Target, major cold shock protein: MANGTVKWFNATKGFGFITSEDGQDLFAHFSSIQSDGFKSLDEDQKVEFDVEVGQRGPQAVNIRKA

Starting design, an 86-residue minibinder: DEEEELDERIIERLEEIIEEMVEAAEEELEEEASEEVIERLIDQLISALFRYVSRATGGRISNRIIRAMDRLVDLHEEILKRLLAQ

Co-folded model of the target and the binder:
């Protein structure tokens, strides 16, 4: 489990970036957001997530608002 | 100035990536013109752009590059929607 803040997120396109506490920017896809409602994140929102390295490179998964 | 020049080079490469992917997308839409195909092609574009940007910046992506990616994804989506409408 890692912590960070949303750097940028575009709900219309369904992707964005999260800056982890160690300063690395991670890809965030809307499908990875843990929410029953509208899947979006706000800039500067504090989040908890897991880090995976996949075909897109390092990305945040299981993203939830903290 | 060196960081700005690097950002400009990265953005130029993103534009080249989009041009290459538009050619491939035209071929796929000729075989199957659907919203599902468009969604997959946009996802592939986003993945390619992020892979390149992540590698080129070492994982520290400037707001200038983020805005360029946002603009280029918009452009690509518009192109694909026009191809679907043909």
């Amino acid at each position: 489990m890692a912590n960070g803040t949303v750097k940028w997120f575009n709900a219309t396109k369904g992707f964005g970036f999260i800056t982890s506490e160690d300063g690395q920017d991670l890809f965030a896809h809307f499908s990875s957001i843990q929410s029953d409602g509208f899947k979006s994140l706000d800039e500067d929102q504090k989040v908890e997530f897991d880090v995976e390295v996949g075909q897109r490179g390092p990305q945040a998964v299981n993203i939830r608002k903290a | 100035d060196e960081e700005e020049e690097l950002d400009e080079r990265i953005i130029e490469r993103l534009e080249e990536i989009i041009e290459e992917m538009v050619e491939a997308a035209e071929e796929e839409l000729e075989e199957e013109a659907s919203e599902e195909v468009i969604e997959r092609l946009i996802d592939q574009l986003i993945s390619a752009l992020f892979r390149y940007v992540s590698r080129a910046t070492g994982g520290r992506i400037s707001n200038r590059i983020i805005r360029a990616m946002d603009r280029l994804v918009d452009l690509h989506e518009e192109i694909l929607k026009r191809l679907l409408a043909q």

The site is a face of the target's β-strands, where aromatic W8, F15, F17 and F27 lie among charged K7, K13, D25 and R56. The binder meets it with helix 2, helix 3 and the loop between them. All structures and binding outcomes here are computed predictions, not measurements. Every change is to the binder and is made on the template, the best design so far.

Step 1 makes S47Q, R60H and I61E. S47 hydrogen-bonds to target R56, and R60 only grazes the target. Loop residue I61 lies against target F17 and D25 and forms backbone hydrogen bonds with K7 and D25. Predicted binding goes down sharply. The variant has no reliable placement, but a glutamate beside target F17 and acidic D25 is a plausible cause.

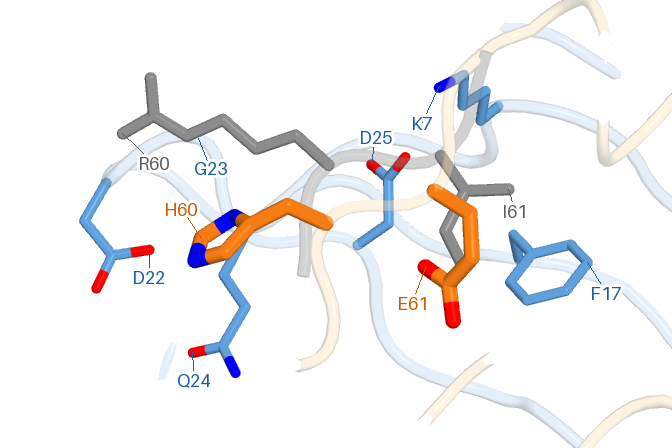
I61E and R60H near target K7, F17 and D25, with old side chains gray, new ones orange and target residues blue. Only one of the repeated predictions is pictured each time, with dashes for its possible hydrogen bonds; the text goes by what most predictions agree on, which may be fewer bonds.

Step 2 makes I61V and D70F. I61 touches target F17, while D70, on helix 3, contacts target W8, hydrogen-bonds to N10 and pairs with K13. Next to the template, the variant is predicted to bind worse. V61 keeps the backbone bonds but loses target F17. F70 meets target W8, N10 and F15 without the polar bonds, and target K13 trades binder V73 for E77. The added ring apparently does not repay these losses.

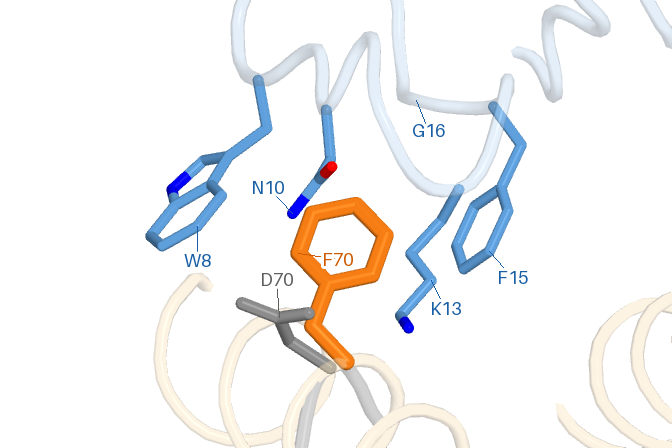
D70F beside target W8, N10, K13 and F15.

Step 3 makes F50L and I66Y. F50, on helix 2, spans target F17, L26, F27 and R56 through P58. I66, on helix 3, rests against target K7, W8 and F17. When it comes to this pair, modelled binding gets much worse. No dependable pose emerges, though tyrosine may be too bulky for the space I66 fills.

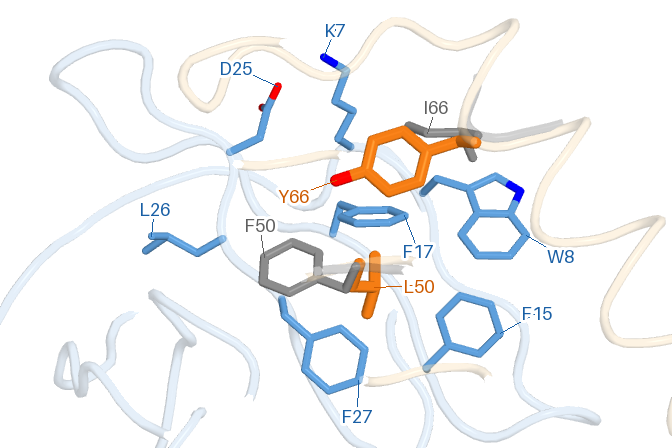
F50L and I66Y, laid onto the earlier design's pose, near target W8, F17 and F27.

Step 4 makes F50M, N63R and I66F. F50 and I66 both touch target F17, and N63 just brushes target K7. With these changes, predicted binding comes out far weaker than for the template. The placement is uncertain. Crowding by a ring at 66 is again possible, but 50 changes too.

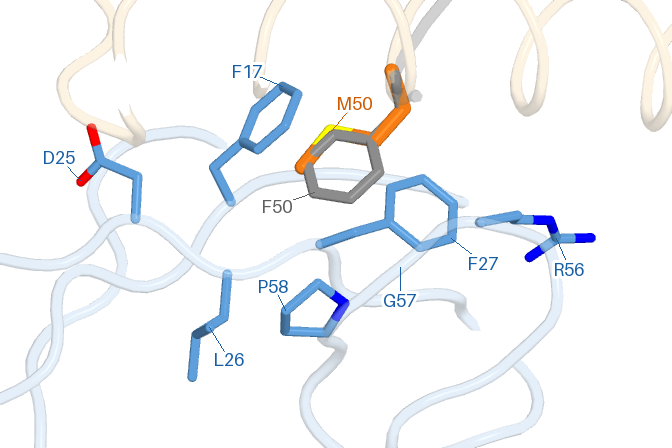
F50M near target F17, F27, R56 and P58.

Step 5 makes I66V and D70A, shortening two residues that touch target W8. Computed binding goes down. There is no trustworthy pose, but less cover for that ring and the removal of the carboxylate serving target N10 and K13 could both contribute.

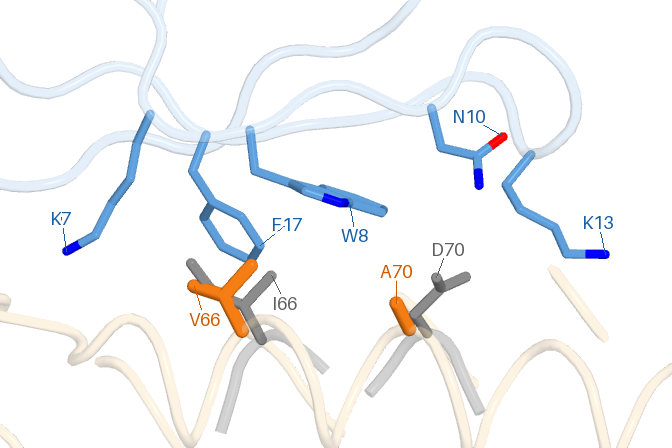
I66V and D70A near target W8, N10, K13 and F17.

Step 6 makes D43N, S47T and D70E. D43 forms a salt bridge with target R56, S47 hydrogen-bonds to that arginine, and D70 bonds to target N10 and K13. The variant is expected to bind worse than the template. Its position is unresolved; disturbing both polar partners of target R56 may be the cost.

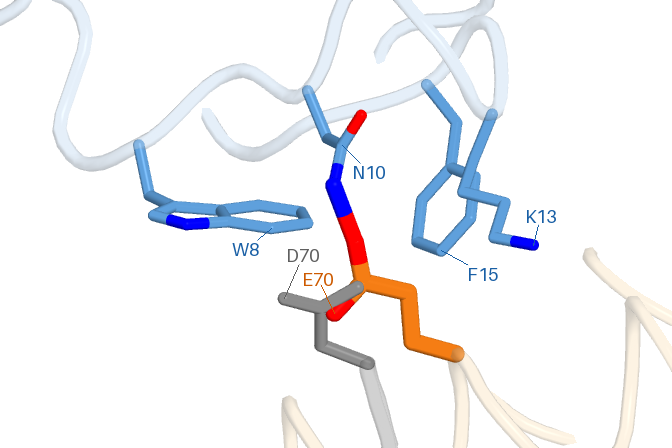
D70E beside target W8, N10, K13 and F15.

Step 7 makes G59D, I66L and D74F. Loop residue G59 bonds backbone to backbone with target D25, I66 sits against target W8 and F17, and D74 pairs with target K13. Here predicted binding gets much worse, and no pose is credible. An acid near target D25, altered branching at 66 and a lost salt bridge are all candidates.

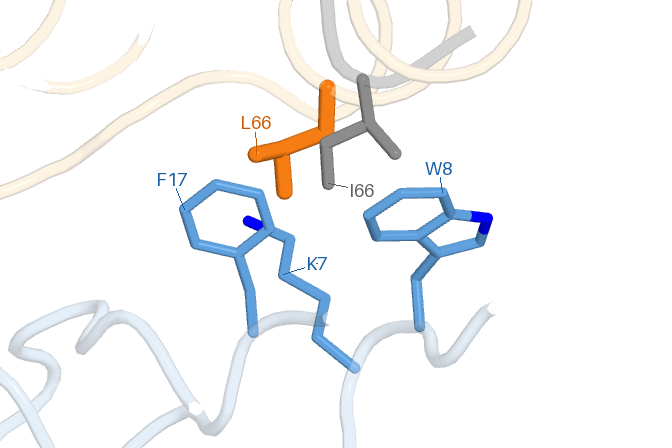
I66L beside target K7, W8 and F17.

Step 8 makes D43Y and S54M on helix 2. D43 pairs with target R56, and S54 skims target P58. Modelled binding comes out weaker than for the template. Without a firm pose, the lost charge pair cannot be separated from the added bulk.

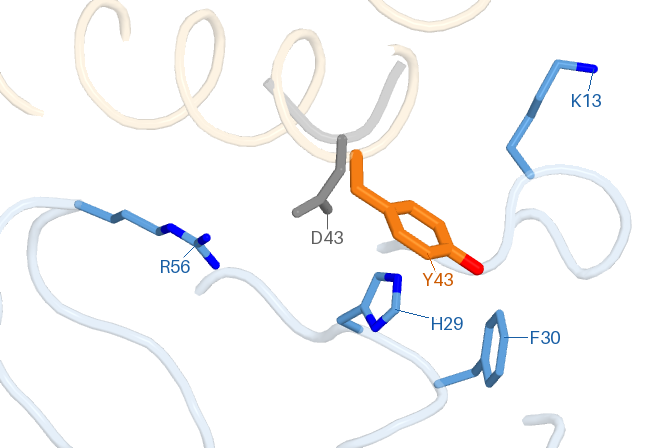
D43Y near target K13, H29, F30 and R56.

Step 9 makes Q44E, S47G and N63R. Q44 has no lasting target contact, S47 hydrogen-bonds to target R56, and N63 brushes target K7. Predicted binding goes up, and the variant becomes the template. R63 lies along target K7, hydrogen-bonds to its backbone and forms a salt bridge with target E43. E44 stays out of contact and G47 gives up the bond to target R56, while binder R51 gains one to the backbone of target Q55. The long, positive R63 is the likeliest contributor, although its presence in step 4 shows it is not sufficient.

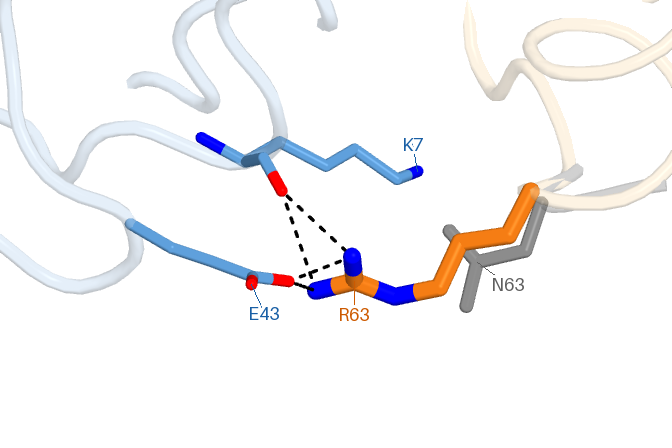
N63R beside target K7 and E43.

Step 10 makes F50Y and D70E. F50 covers the patch from target F17 to P58, and D70 engages target W8, N10 and K13. The variant is predicted to bind about as well as the template, which stays. Y50 retains most of the patch and hydrogen-bonds to the backbone of target P58. E70 keeps target W8 and N10 but not K13. Binder R51 and V73 also lose their contacts with target Q55 and K13, so gains and losses may cancel.

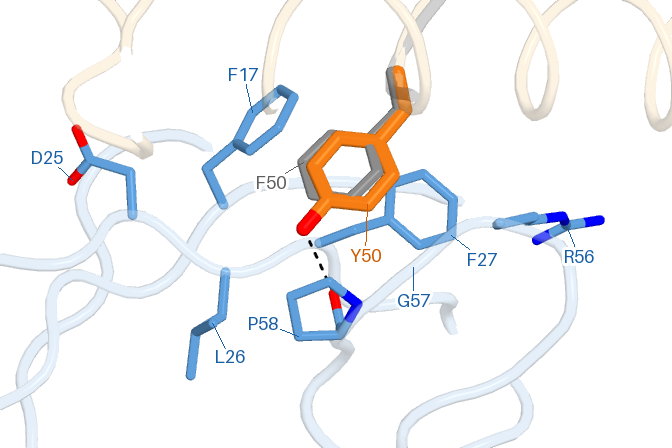
F50Y near target F17, F27, R56 and P58.

Step 11 makes D43S, I46E and S54T. In this template D43 only grazes target H29 and R56. I46, on helix 2, rests on target F15 and F27, and S54 skims target P58. For this trio, computed binding gets worse. S43 hydrogen-bonds to target R56 and T54 meets P58, but E46 loses target F27. Putting a charge against the aromatic face probably outweighs the additions.

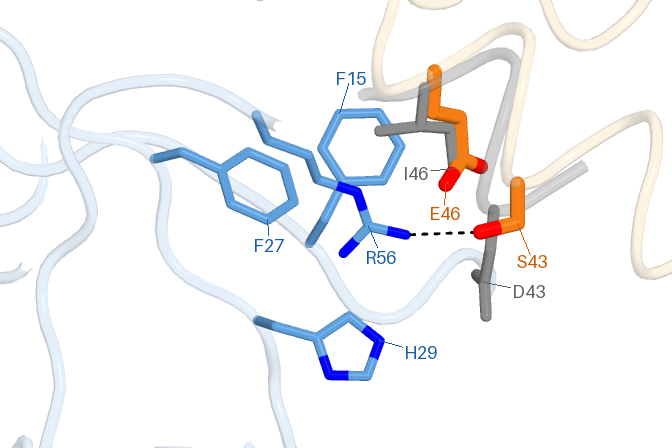
I46E and D43S near target F15, F27, H29 and R56.

Step 12 makes G59L and R60L. G59 holds the backbone bond to target D25, and R60 lightly touches target G23 and D25. Predicted binding comes out about equal, and the template stays. L59 keeps the bond and meets target Q24 and P58, L60 remains peripheral, and binder F50 loses target L26. The backbone bond evidently does not require glycine.

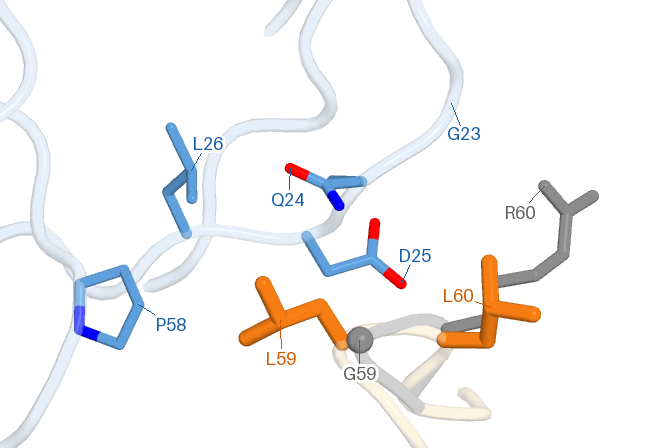
G59L and R60L near target Q24, D25 and P58.

Step 13 makes I46V, G59D and I61Y. I46 touches target F15 and F27, G59 bonds to target D25, and I61 touches target F17 and bonds to K7 and D25. Modelled binding drops steeply, leaving no reliable pose. As in step 7, D59 may repel target D25, though less reach at 46 or more bulk at 61 could also matter.

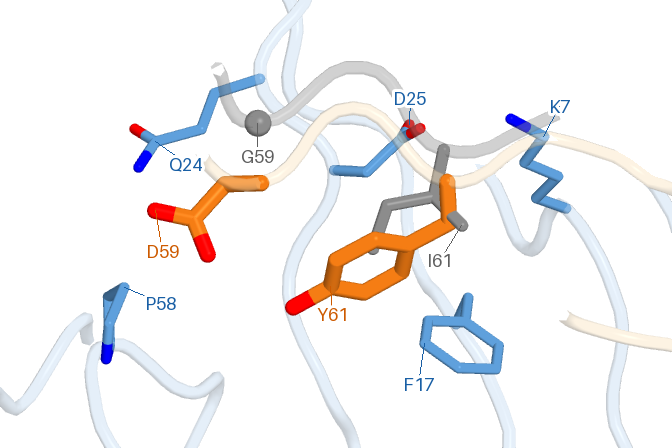
I61Y and G59D near target K7, F17 and D25.

Step 14 makes E8R and I18M on helix 1 and V37T on helix 2, none of which is in steady contact with the target. The variant is predicted to bind better and becomes the template. The new residues also stay clear of the target, so contacts do not explain the gain.

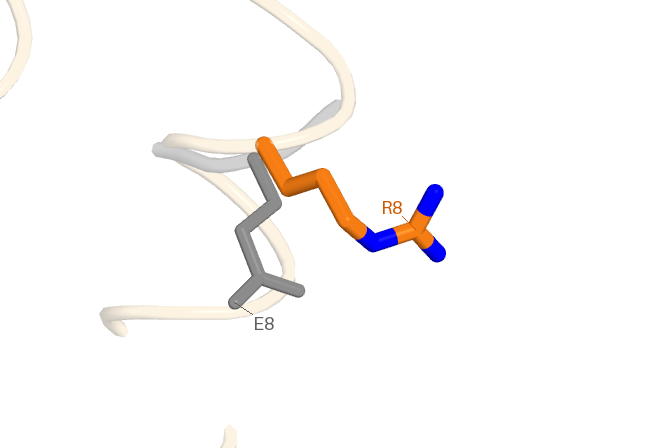
E8R, with no target residue close enough to draw.

Step 15 makes I46T, R51E and G59T. I46 rests on target F15 and F27, R51 lies against target R56, and G59 bonds to target D25. With this set, predicted binding gets worse. The new residues keep those contacts, but binder R63 loses its salt bridge with target E43. That loss, or a more polar residue on the aromatic face, may account for the decline.

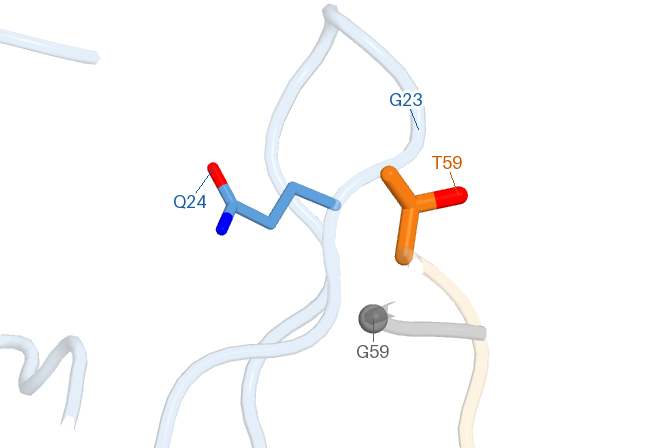
G59T near target G23 and Q24.

Step 16 makes A48I and F50A on helix 2. A48 has no lasting target contact, while F50 spans target F17, L26, F27 and R56 through P58. Predicted binding comes out far stronger, and the variant becomes the template. I48 stays off the interface and A50 touches only target F27, so added contact at these positions is not the reason. Alanine may let the helix seat better than larger residues do, or I48 may steady the binder's fold; the two are not tested separately.

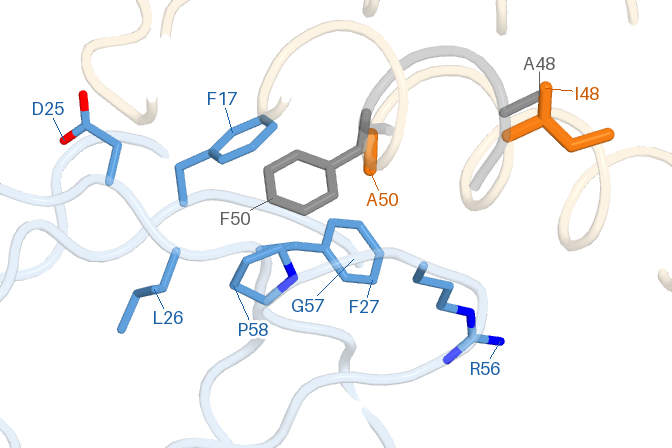
F50A and A48I, with target F17, F27, R56 and P58.

The step 16 design is the best overall, with a confidently modelled interface and far better predicted binding than the start. It carries E8R, I18M, V37T, Q44E, S47G, A48I, F50A and N63R.

Final design: DEEEELDRRIIERLEEIMEEMVEAAEEELEEEASEETIERLIDELIGILARYVSRATGGRISRRIIRAMDRLVDLHEEILKRLLAQ

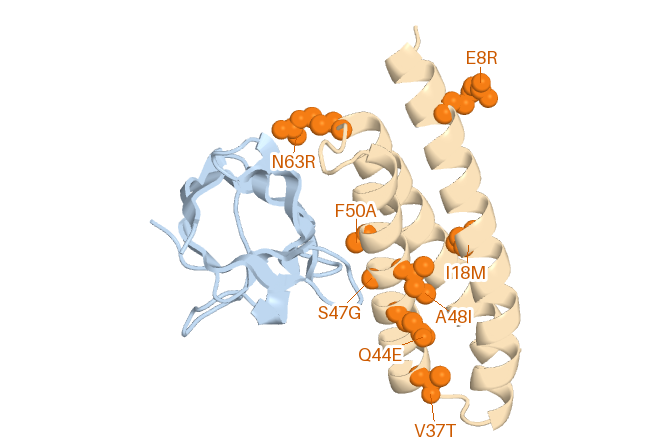
The final complex, with the target pale blue, the binder pale orange and side chains that differ from the start as orange spheres.

For this target, the predictions favor medium-sized hydrophobic side chains across the aromatic face: binder I46 on target F15 and F27, I61 and M69 on F17, I66 on W8 and F17, and V73 on F15 and K13. Every variant replacing I46, I61 or I66 is predicted to bind worse, though always alongside other changes. Position 50 needs no ring, and does best as alanine in company with I48.

Around that center, they favor complementary polar groups: binder D43 for target H29 and R56, R63 for the backbone of target K7 and for E43, D70 for target N10, and D74 and E77 for target K13. The loop should keep its backbone bonds from 59 and 61 to target D25 and from 61 to target K7. The modelled results argue against acids at 46, 59 or 61, rings at 61 or 66, and trading the acids at 43, 70 or 74 for aromatic bulk.